# Fitting a minibinder to a histidine phosphatase

How does a small helical protein grip a surface made mostly of polar loops? This site on a histidine phosphatase family protein from Bacteroidota is rich in hydroxyl groups and charges, and any that a binder buries must give up their water in exchange for new partners.

Target sequence: MMFLPGDCSLNLQNTVLFLKPCFMFKQKIINLSSVLTIALLLASCSRNAIYIVRHAEKATANANMSSDVPLSADGEQRAQNLKKLLLDKNVQAIFSTPYIRTKSTAKPLSDATQVAVQLYSPKDTTDLFIARVKAIQKRNVLIVGHSNTVDGLVNKLMGQQLLTDLPETEYDNLFIVKRKGKKYSFEKRKY

Starting minibinder, 86 residues: MTRRERELEALLEELDRYFGQNNPVMHQQIRNQVQEYRQQLQQARQQGGGGSQQQRQQIMKDFAMEGNVFLEDHPEYRRKIKKFLQ

Folding the sequences together gives this model.
């Protein structure tokens, strides 16, 4: 006989008394575990990298020139190098200010990935643009800015004062802000 | 008008004189930006209240951010405008 009477008897009396405390305890544990699990999942669902660069080398500006000059030959090569660096990084959002030099820095990657360049203005408040970038989850981002704006972008994303203005002669800094949930980390590389 | 607002206005008048003598293209561009800045600042003053000074500070900071980019090839003026980013 596979079923003993003790197995069937235990279901009624001890199960009711044991189940009531266990059910309340399991319900509390399950509800607390579900909240903690949802919080952990929400934290881990926001995972991306934000790549931030200054525009590449611009054409030599003489006195009396407009402020909106194109890239130099070295700048065009640097934009191609940026494409090569990021092509396998799954960049799916690209931002640039509306200057020729910043758009041209982003263009090789934009063309190769078919990701459109979205414009932002230096006068958009940094908080509004930062909120727009932070709303992007699970997609990697390229931001092209200026020597005196990219430090502010990094600092605002990191919530701390990590950088000051870049030297005007440096075009080869790649700033990487990685997001894992609510945790942000920063890395600087050359390219 | 605050001390910082007066200081920025003095710088804007200096820039107007400089570009008016040296670069009519940039002169017109900066005059347009200055006109927009002054209109925004006046609107913020007319609203009044406790938030008006914070709003005016943000208007100055936004203008200085664009000016810092605009003045990329003029390091002496770039240095002066940067004081208003803080």
């Amino acid at each position: 006989m596979m079923f003993l009477p003790g197995d069937c008897s235990l279901n009624l009396q001890n199960t009711v008394l044991f189940l009531k405390p266990c059910f309340m305890f399991k319900q509390k544990i399950i509800n607390l575990s579900s909240v903690l699990t949802i919080a952990l999942l929400l934290a881990s669902c926001s995972r991306n990298a934000i790549y931030i660069v200054r525009h590449a080398e611009k054409a030599t500006a003489n006195a009396n020139m407009s402020s909106d000059v194109p890239l130099s030959a070295d700048g065009e090569q640097r934009a191609q190098n940026l494409k090569k660096l990021l092509l396998d990084k799954n960049v799916q959002a690209i931002f640039s200010t509306p200057y020729i030099r910043t758009k041209s820095t982003a263009k090789p990657l934009s063309d190769a990935t078919q990701v459109a360049v979205q414009l932002y203005s230096p006068k958009d408040t940094t908080d509004l643009f930062i909120a727009r970038v932070k709303a992007i989850q699970k997609r990697n981002v390229l931001i092209v800015g200026h020597s005196n704006t990219v430090d502010g972008l990094v600092n605002k994303l990191m919530g701390q004062q990590l950088l000051t203005d870049l030297p005007e002669t440096e075009y080869d800094n790649l700033f990487i802000v990685k997001r894992k949930g609510k945790k942000y980390s920063f890395e600087k590389r050359k390219y | 008008m605050t001390r910082r607002e007066r200081e920025l206005e003095a710088l804007l008048e200096e820039l107007d004189r400089y570009f008016g003598q040296n670069n009519p293209v940039m002169h017109q561009q900066i005059r347009n930006q200055v006109q927009e800045y002054r209109q925004q600042l006046q609107q913020a003053r007319q609203q009044g209240g406790g938030g008006s000074q914070q709003q005016r500070q943000q208007i100055m900071k936004d203008f200085a951010m664009e000016g810092n980019v605009f003045l990329e090839d003029h390091p002496e003026y770039r240095r002066k405008i940067k004081k208003f980013l803080q």

Every structure and outcome here reflects a computed view of the interface, with nothing measured at the bench.

## 1. Positions 22 and 73

Binder Asn22 has no steady partner, while Asp73 forms a salt bridge with target Lys58. Would glutamine in place of Asn22, with tryptophan in place of Asp73, compromise the binder's hold?

Yes, it likely would. The design cannot be placed reliably, so blaming the missing charge is only an inference. The starting design remains the current lead.

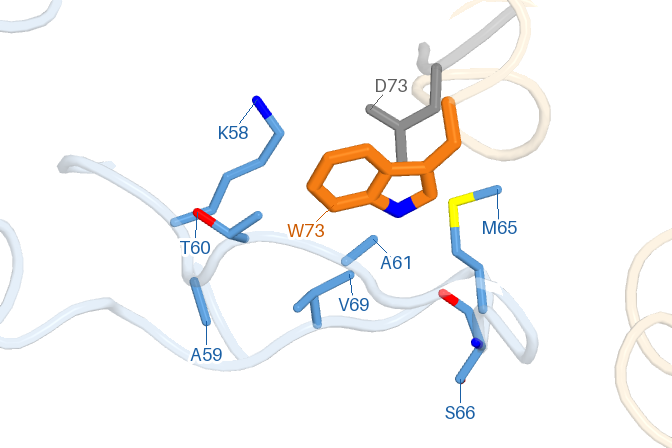
Tryptophan (orange) in place of binder Asp73 (gray), with target residues in blue, including Lys58 and Ala61. Throughout, dashed lines are the polar contacts of just the one model drawn; the discussion ignores those that don't recur across predictions.

## 2. Positions 23 and 68

Binder Asn23 hydrogen-bonds to the backbone of target Met65, and binder Asn68 to target Asn148. What do aspartate in place of Asn23 and tyrosine in place of Asn68 do to affinity?

They are predicted to lower it, and no dependable pose emerges. Aspartate's inability to donate a hydrogen bond, or tyrosine's bulk, could be responsible.

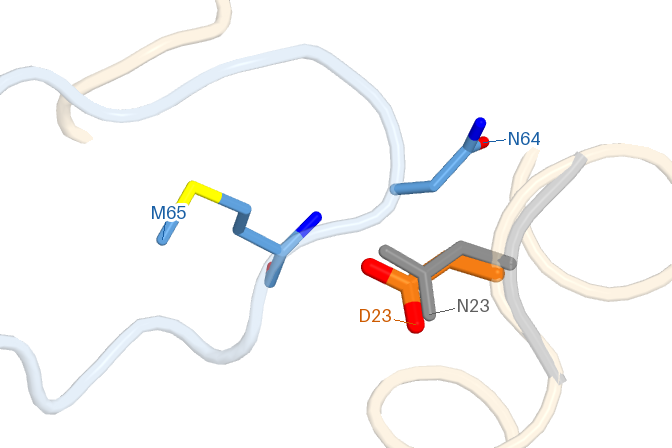
Aspartate in place of binder Asn23, overlaid on the earlier pose beside target Asn64 and Met65.

## 3. Position 69

Val69, on binder helix 3, nestles against target Tyr99, Pro122 and His146. Is a design with asparagine in place of Val69 likely to gain or lose affinity?

It is expected to lose affinity. Its placement is uncertain, but a polar amide probably suits these rings poorly.

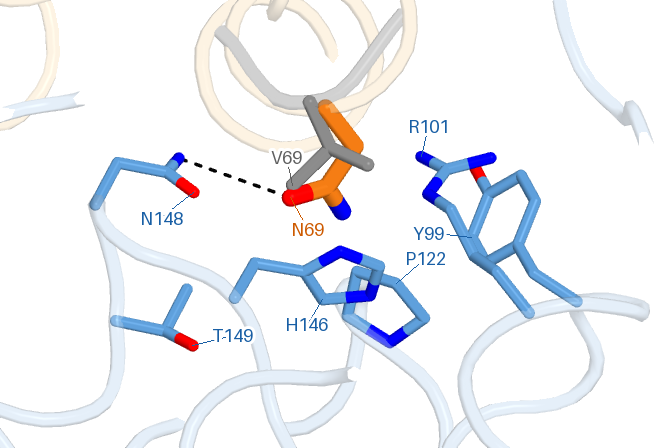
Asparagine in place of binder Val69, with target Tyr99, Pro122 and His146.

## 4. Positions 36 and 69

Binder Glu36 forms a salt bridge with target Lys123. Does leucine in place of Glu36, with isoleucine in place of the ring-facing Val69, make a better binder?

No, predicted binding is about the same, and the current lead stays. Isoleucine keeps all three of valine's partners, while leucine finds none. The bridge may be dispensable here, unless isoleucine offsets its loss.

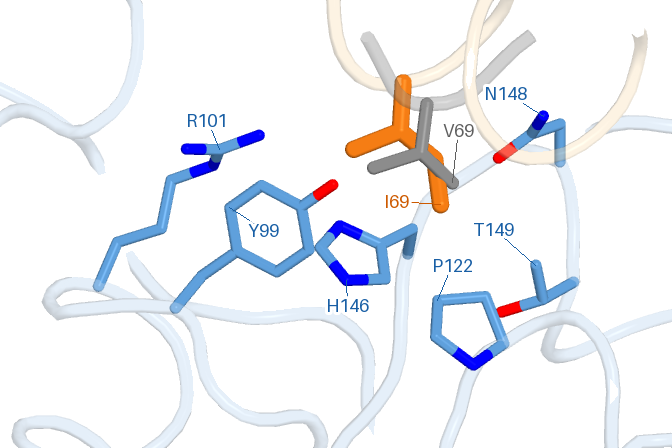
Isoleucine in place of binder Val69, with target Tyr99, Pro122 and His146.

## 5. Position 62

Asp62, on binder helix 3, rests against target Lys123. True or false: a design with proline in place of Asp62 would outperform the current lead?

False, it is predicted to underperform, with no trustworthy pose. Proline lacks the backbone hydrogen that a helix uses for bonding, and may kink this one.

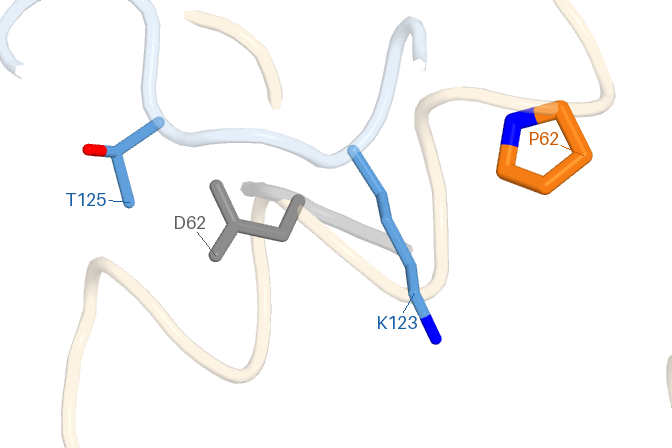
Proline in place of binder Asp62, overlaid on the earlier pose beside target Lys123 and Thr125.

## 6. Positions 29 and 70

Gln29, on binder helix 2, grazes target Ser66 and Ser67, and binder Phe70 grazes target Ser67 and Tyr99. Do glutamate in place of Gln29 and methionine in place of Phe70 make the association less stable?

No, the modelled association becomes far more stable, and this design is now the current lead. Binder Glu29 hydrogen-bonds to both serines and to the backbone of target Ser67, the residue against which binder Met70 settles. A carboxylate is an excellent acceptor for such clustered donors, although this design cannot separate the two substitutions.

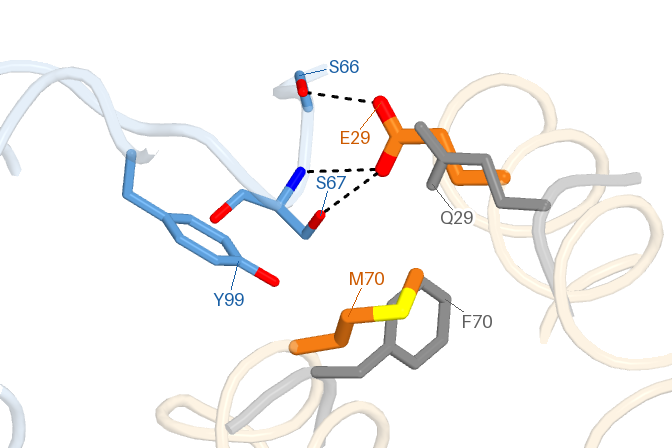
Glutamate in place of binder Gln29 and methionine in place of Phe70, with target Ser66, Ser67 and Tyr99.

## 7. Positions 66 and 72

Binder Glu66 hydrogen-bonds to target Tyr99, while binder Glu72 pairs with target Arg54 and Arg101. Would leucine in place of Glu66 and serine in place of Glu72 compromise the hold?

Yes, a looser hold is predicted. Leucine lies against target Pro122 and Lys123, and serine only brushes target Lys58 and Arg101. Removing an acid from this basic cluster is a plausible cause.

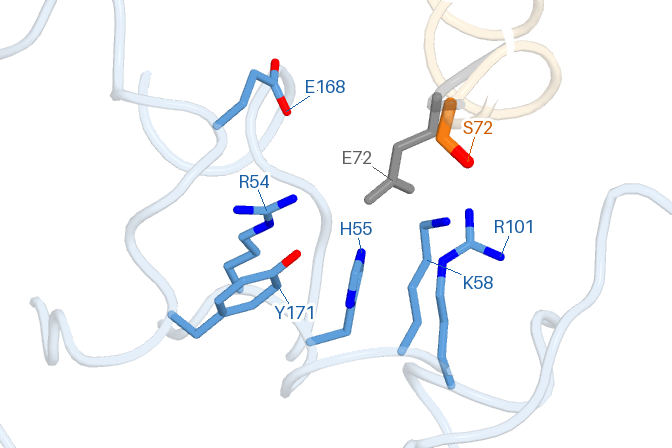
Serine in place of binder Glu72, with target Arg54, Lys58 and Arg101.

## 8. Positions 62 and 69

Binder Asp62 still touches target Lys123, and binder Val69 its three target rings. What do glutamate in place of Asp62 and methionine in place of Val69 do to affinity?

They lower the computed affinity. Methionine keeps the ring contacts and its backbone bonds to target Arg101, while glutamate scarcely meets the lysine. Either longer side chain may fit less comfortably.

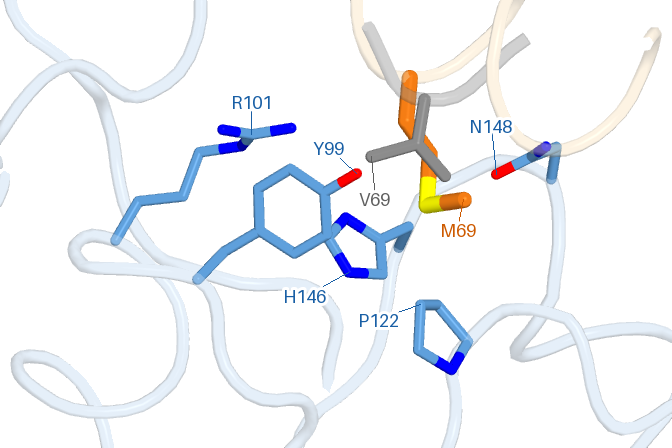
Methionine in place of binder Val69, with target Tyr99, Arg101, Pro122 and His146.

## 9. Positions 31 and 68

Binder Arg31 has no steady target contact, and binder Asn68 leans on target Asn148. With glutamine in place of both Arg31 and Asn68, is the design likely to gain or lose affinity?

It is predicted to gain, and it becomes the current lead. Binder Gln31 remains unpartnered and Gln68 touches the same asparagine, so the contacts do not explain the improvement.

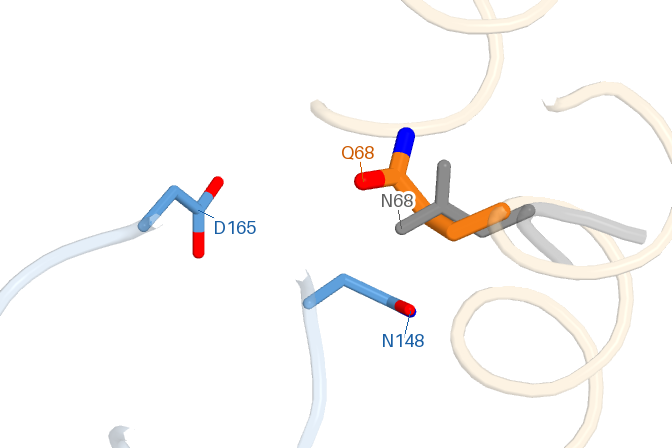
Glutamine in place of binder Asn68, with target Asn148 and Asp165.

## 10. Position 65

The binder's own Met65 lies against target Thr125 and Thr149, its backbone bonded to target Asn148. Does phenylalanine in place of Met65 make a better binder?

No, the prediction is for a worse one. The ring trades those partners for target Lys123, which loses its contacts with binder Gln33, Glu36 and Glu66. A rigid ring probably cannot fit where flexible methionine does.

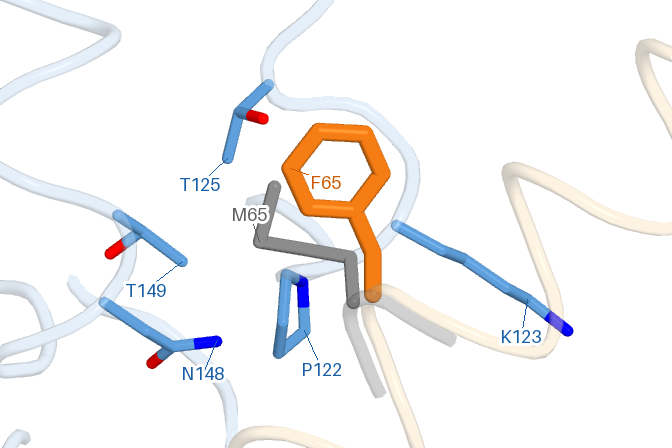
Phenylalanine in place of binder Met65, with target Lys123, Thr125 and Thr149.

## 11. Positions 68 and 73

Binder Gln68 touches target Asn148, and binder Asp73 pairs with target Lys58. True or false: threonine in place of Gln68, with tyrosine in place of Asp73, would outperform the current lead?

False, it is expected to fall short. Threonine hydrogen-bonds to the asparagine, and tyrosine spreads over target Lys58, Ala61, Met65 and Val69. These additions may not repay the lost aspartate salt bridge.

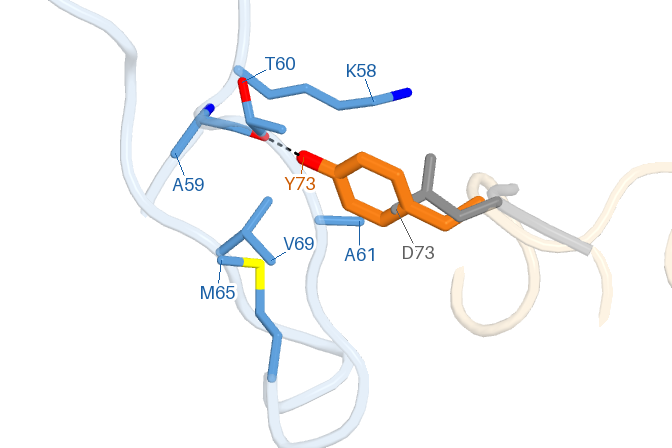
Tyrosine in place of binder Asp73, with target Lys58, Ala61, Met65 and Val69.

## 12. Positions 29 and 36

Binder Glu29 holds target Ser66 and Ser67, and binder Glu36 pairs with target Lys123. Do arginine in place of Glu29 and aspartate in place of Glu36 make the association less stable?

Yes, it is modelled as far less stable. Aspartate preserves its bridge, but arginine leaves the serines to pair with target Asp68. The lost serine bonds are the likelier cause.

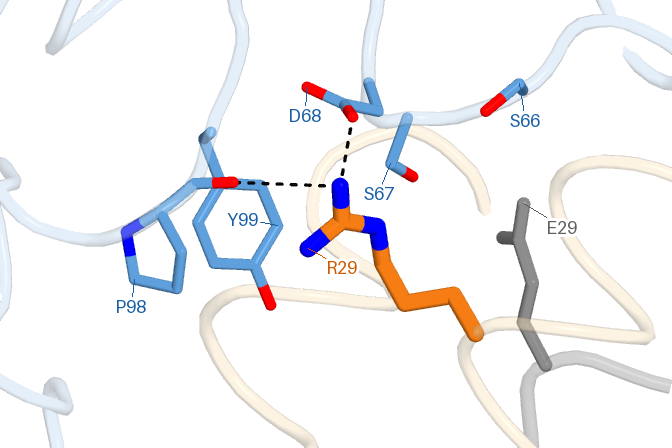
Arginine in place of binder Glu29, with target Ser66, Ser67 and Asp68.

## 13. Positions 23 and 82

Binder Asn23 bonds to the backbone of target Met65, and Lys82, on binder helix 4, pairs with target Asp165. Would phenylalanine in place of Asn23 and histidine in place of Lys82 compromise the hold?

Yes, the predicted hold weakens. Phenylalanine meets target Ala63 and histidine has no steady partner, apparently a poor exchange for two polar links.

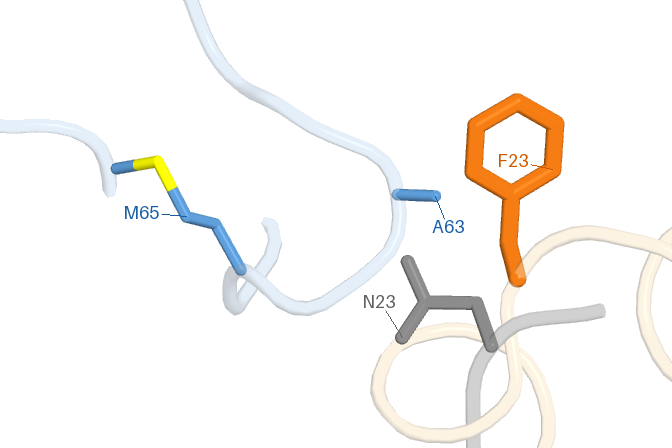
Phenylalanine in place of binder Asn23, with target Ala63 and Met65.

## 14. Position 70

In the current lead, binder Met70 only skims target Ser67 and Tyr99. What does serine in place of Met70 do to affinity?

It lowers predicted affinity. Serine still skims target Ser67, but binder Glu29 loses target Ser66, and binder Gln33 loses target Lys123. Methionine's bulk may help position these other contacts.

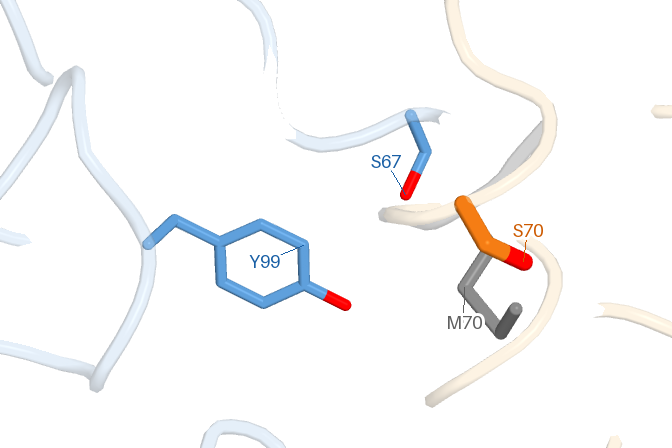
Serine in place of binder Met70, with target Ser67 and Tyr99.

## 15. Positions 25 and 29

Binder Val25 lies along target Asn64, Met65 and Ser66, near binder Glu29's bonds to the serines. With isoleucine in place of Val25 and glutamine in place of Glu29, is affinity likely to rise or fall?

It is expected to fall sharply. Isoleucine keeps most of valine's contacts, while glutamine touches target Ser66 without bonding to either serine. This suggests that a neutral amide cannot stand in for the carboxylate, though isoleucine may contribute.

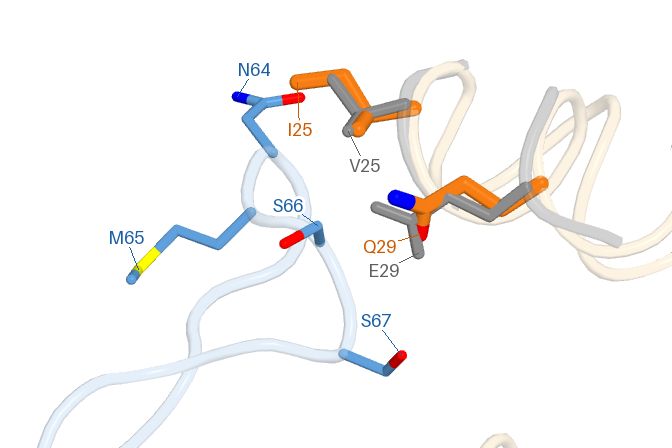
Isoleucine in place of binder Val25 and glutamine in place of Glu29, with target Asn64 through Ser67.

## 16. Position 62

Binder Asp62 still rests on target Lys123. Does glycine in place of Asp62 make a better binder?

Yes, it is predicted to, and this design becomes the current lead. Glycine hardly touches the target, but binder Gln58 now hydrogen-bonds to target Thr125, and binder Lys61 lies against that threonine. Removing the side chain may let helix 3 settle closer, without the kink expected from proline.

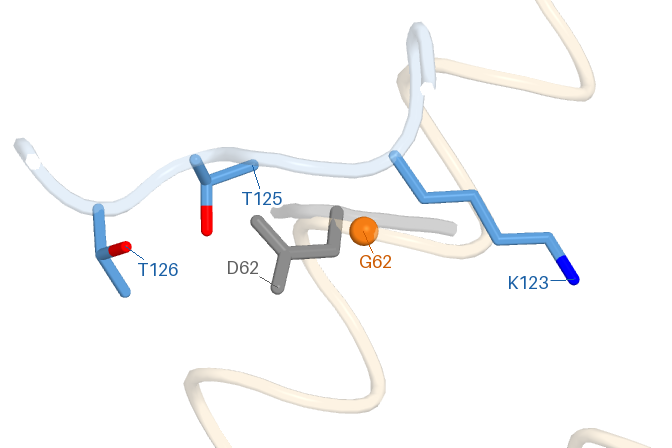
Glycine in place of binder Asp62, with target Lys123, Thr125 and Thr126.

## 17. Positions 23 and 36

Binder Asn23 bonds to the backbone of target Met65, and binder Glu36 pairs with target Lys123. True or false: leucine in place of Asn23, with aspartate in place of Glu36, would outperform the current lead?

False, a near tie is predicted, so the current lead stays. Aspartate keeps the bridge, and leucine's nonpolar contact with target Met65 may compensate for the hydrogen bond.

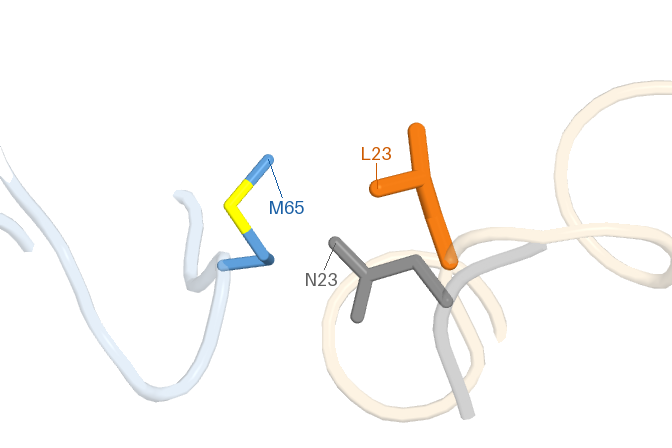
Leucine in place of binder Asn23, with target Met65.

## What does this target want?

The best overall is design 16, predicted to bind far better than the start. It carries the new residues Glu29, Gln31, Gly62, Gln68 and Met70.

Final sequence: MTRRERELEALLEELDRYFGQNNPVMHQEIQNQVQEYRQQLQQARQQGGGGSQQQRQQIMKGFAMEGQVMLEDHPEYRRKIKKFLQ

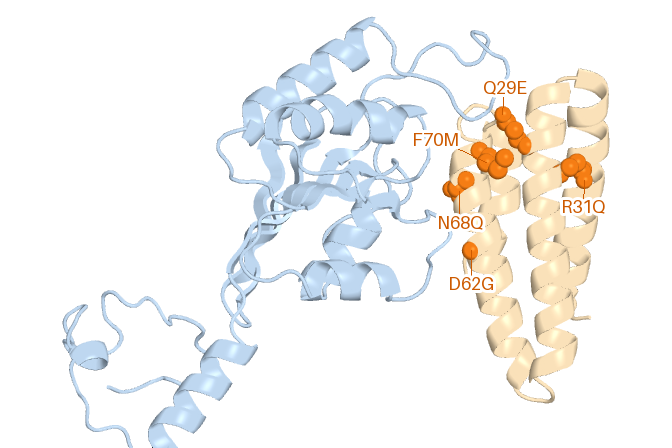
The final complex, with the target pale blue, the binder pale orange and side chains that differ from the start as orange spheres.

The predictions favor a carboxylate at binder position 29, facing target Ser66 and Ser67. They also favor acids at binder positions 72 and 73 for target Arg54, Arg101 and Lys58, and binder Lys82 opposite target Asp165, though all this evidence comes from paired substitutions. Along binder helix 3, they prefer flexible methionines at 65 and 70, a branched nonpolar residue at 69, and glycine at 62. Binder positions 23 and 36 appear more forgiving.

They disfavor proline at binder position 62, phenylalanine at 65, and small polar residues at 69 or 70. More broadly, designs that surrender the serine bonds or the acids at 72 and 73 are predicted to bind worse, even when they gain other contacts.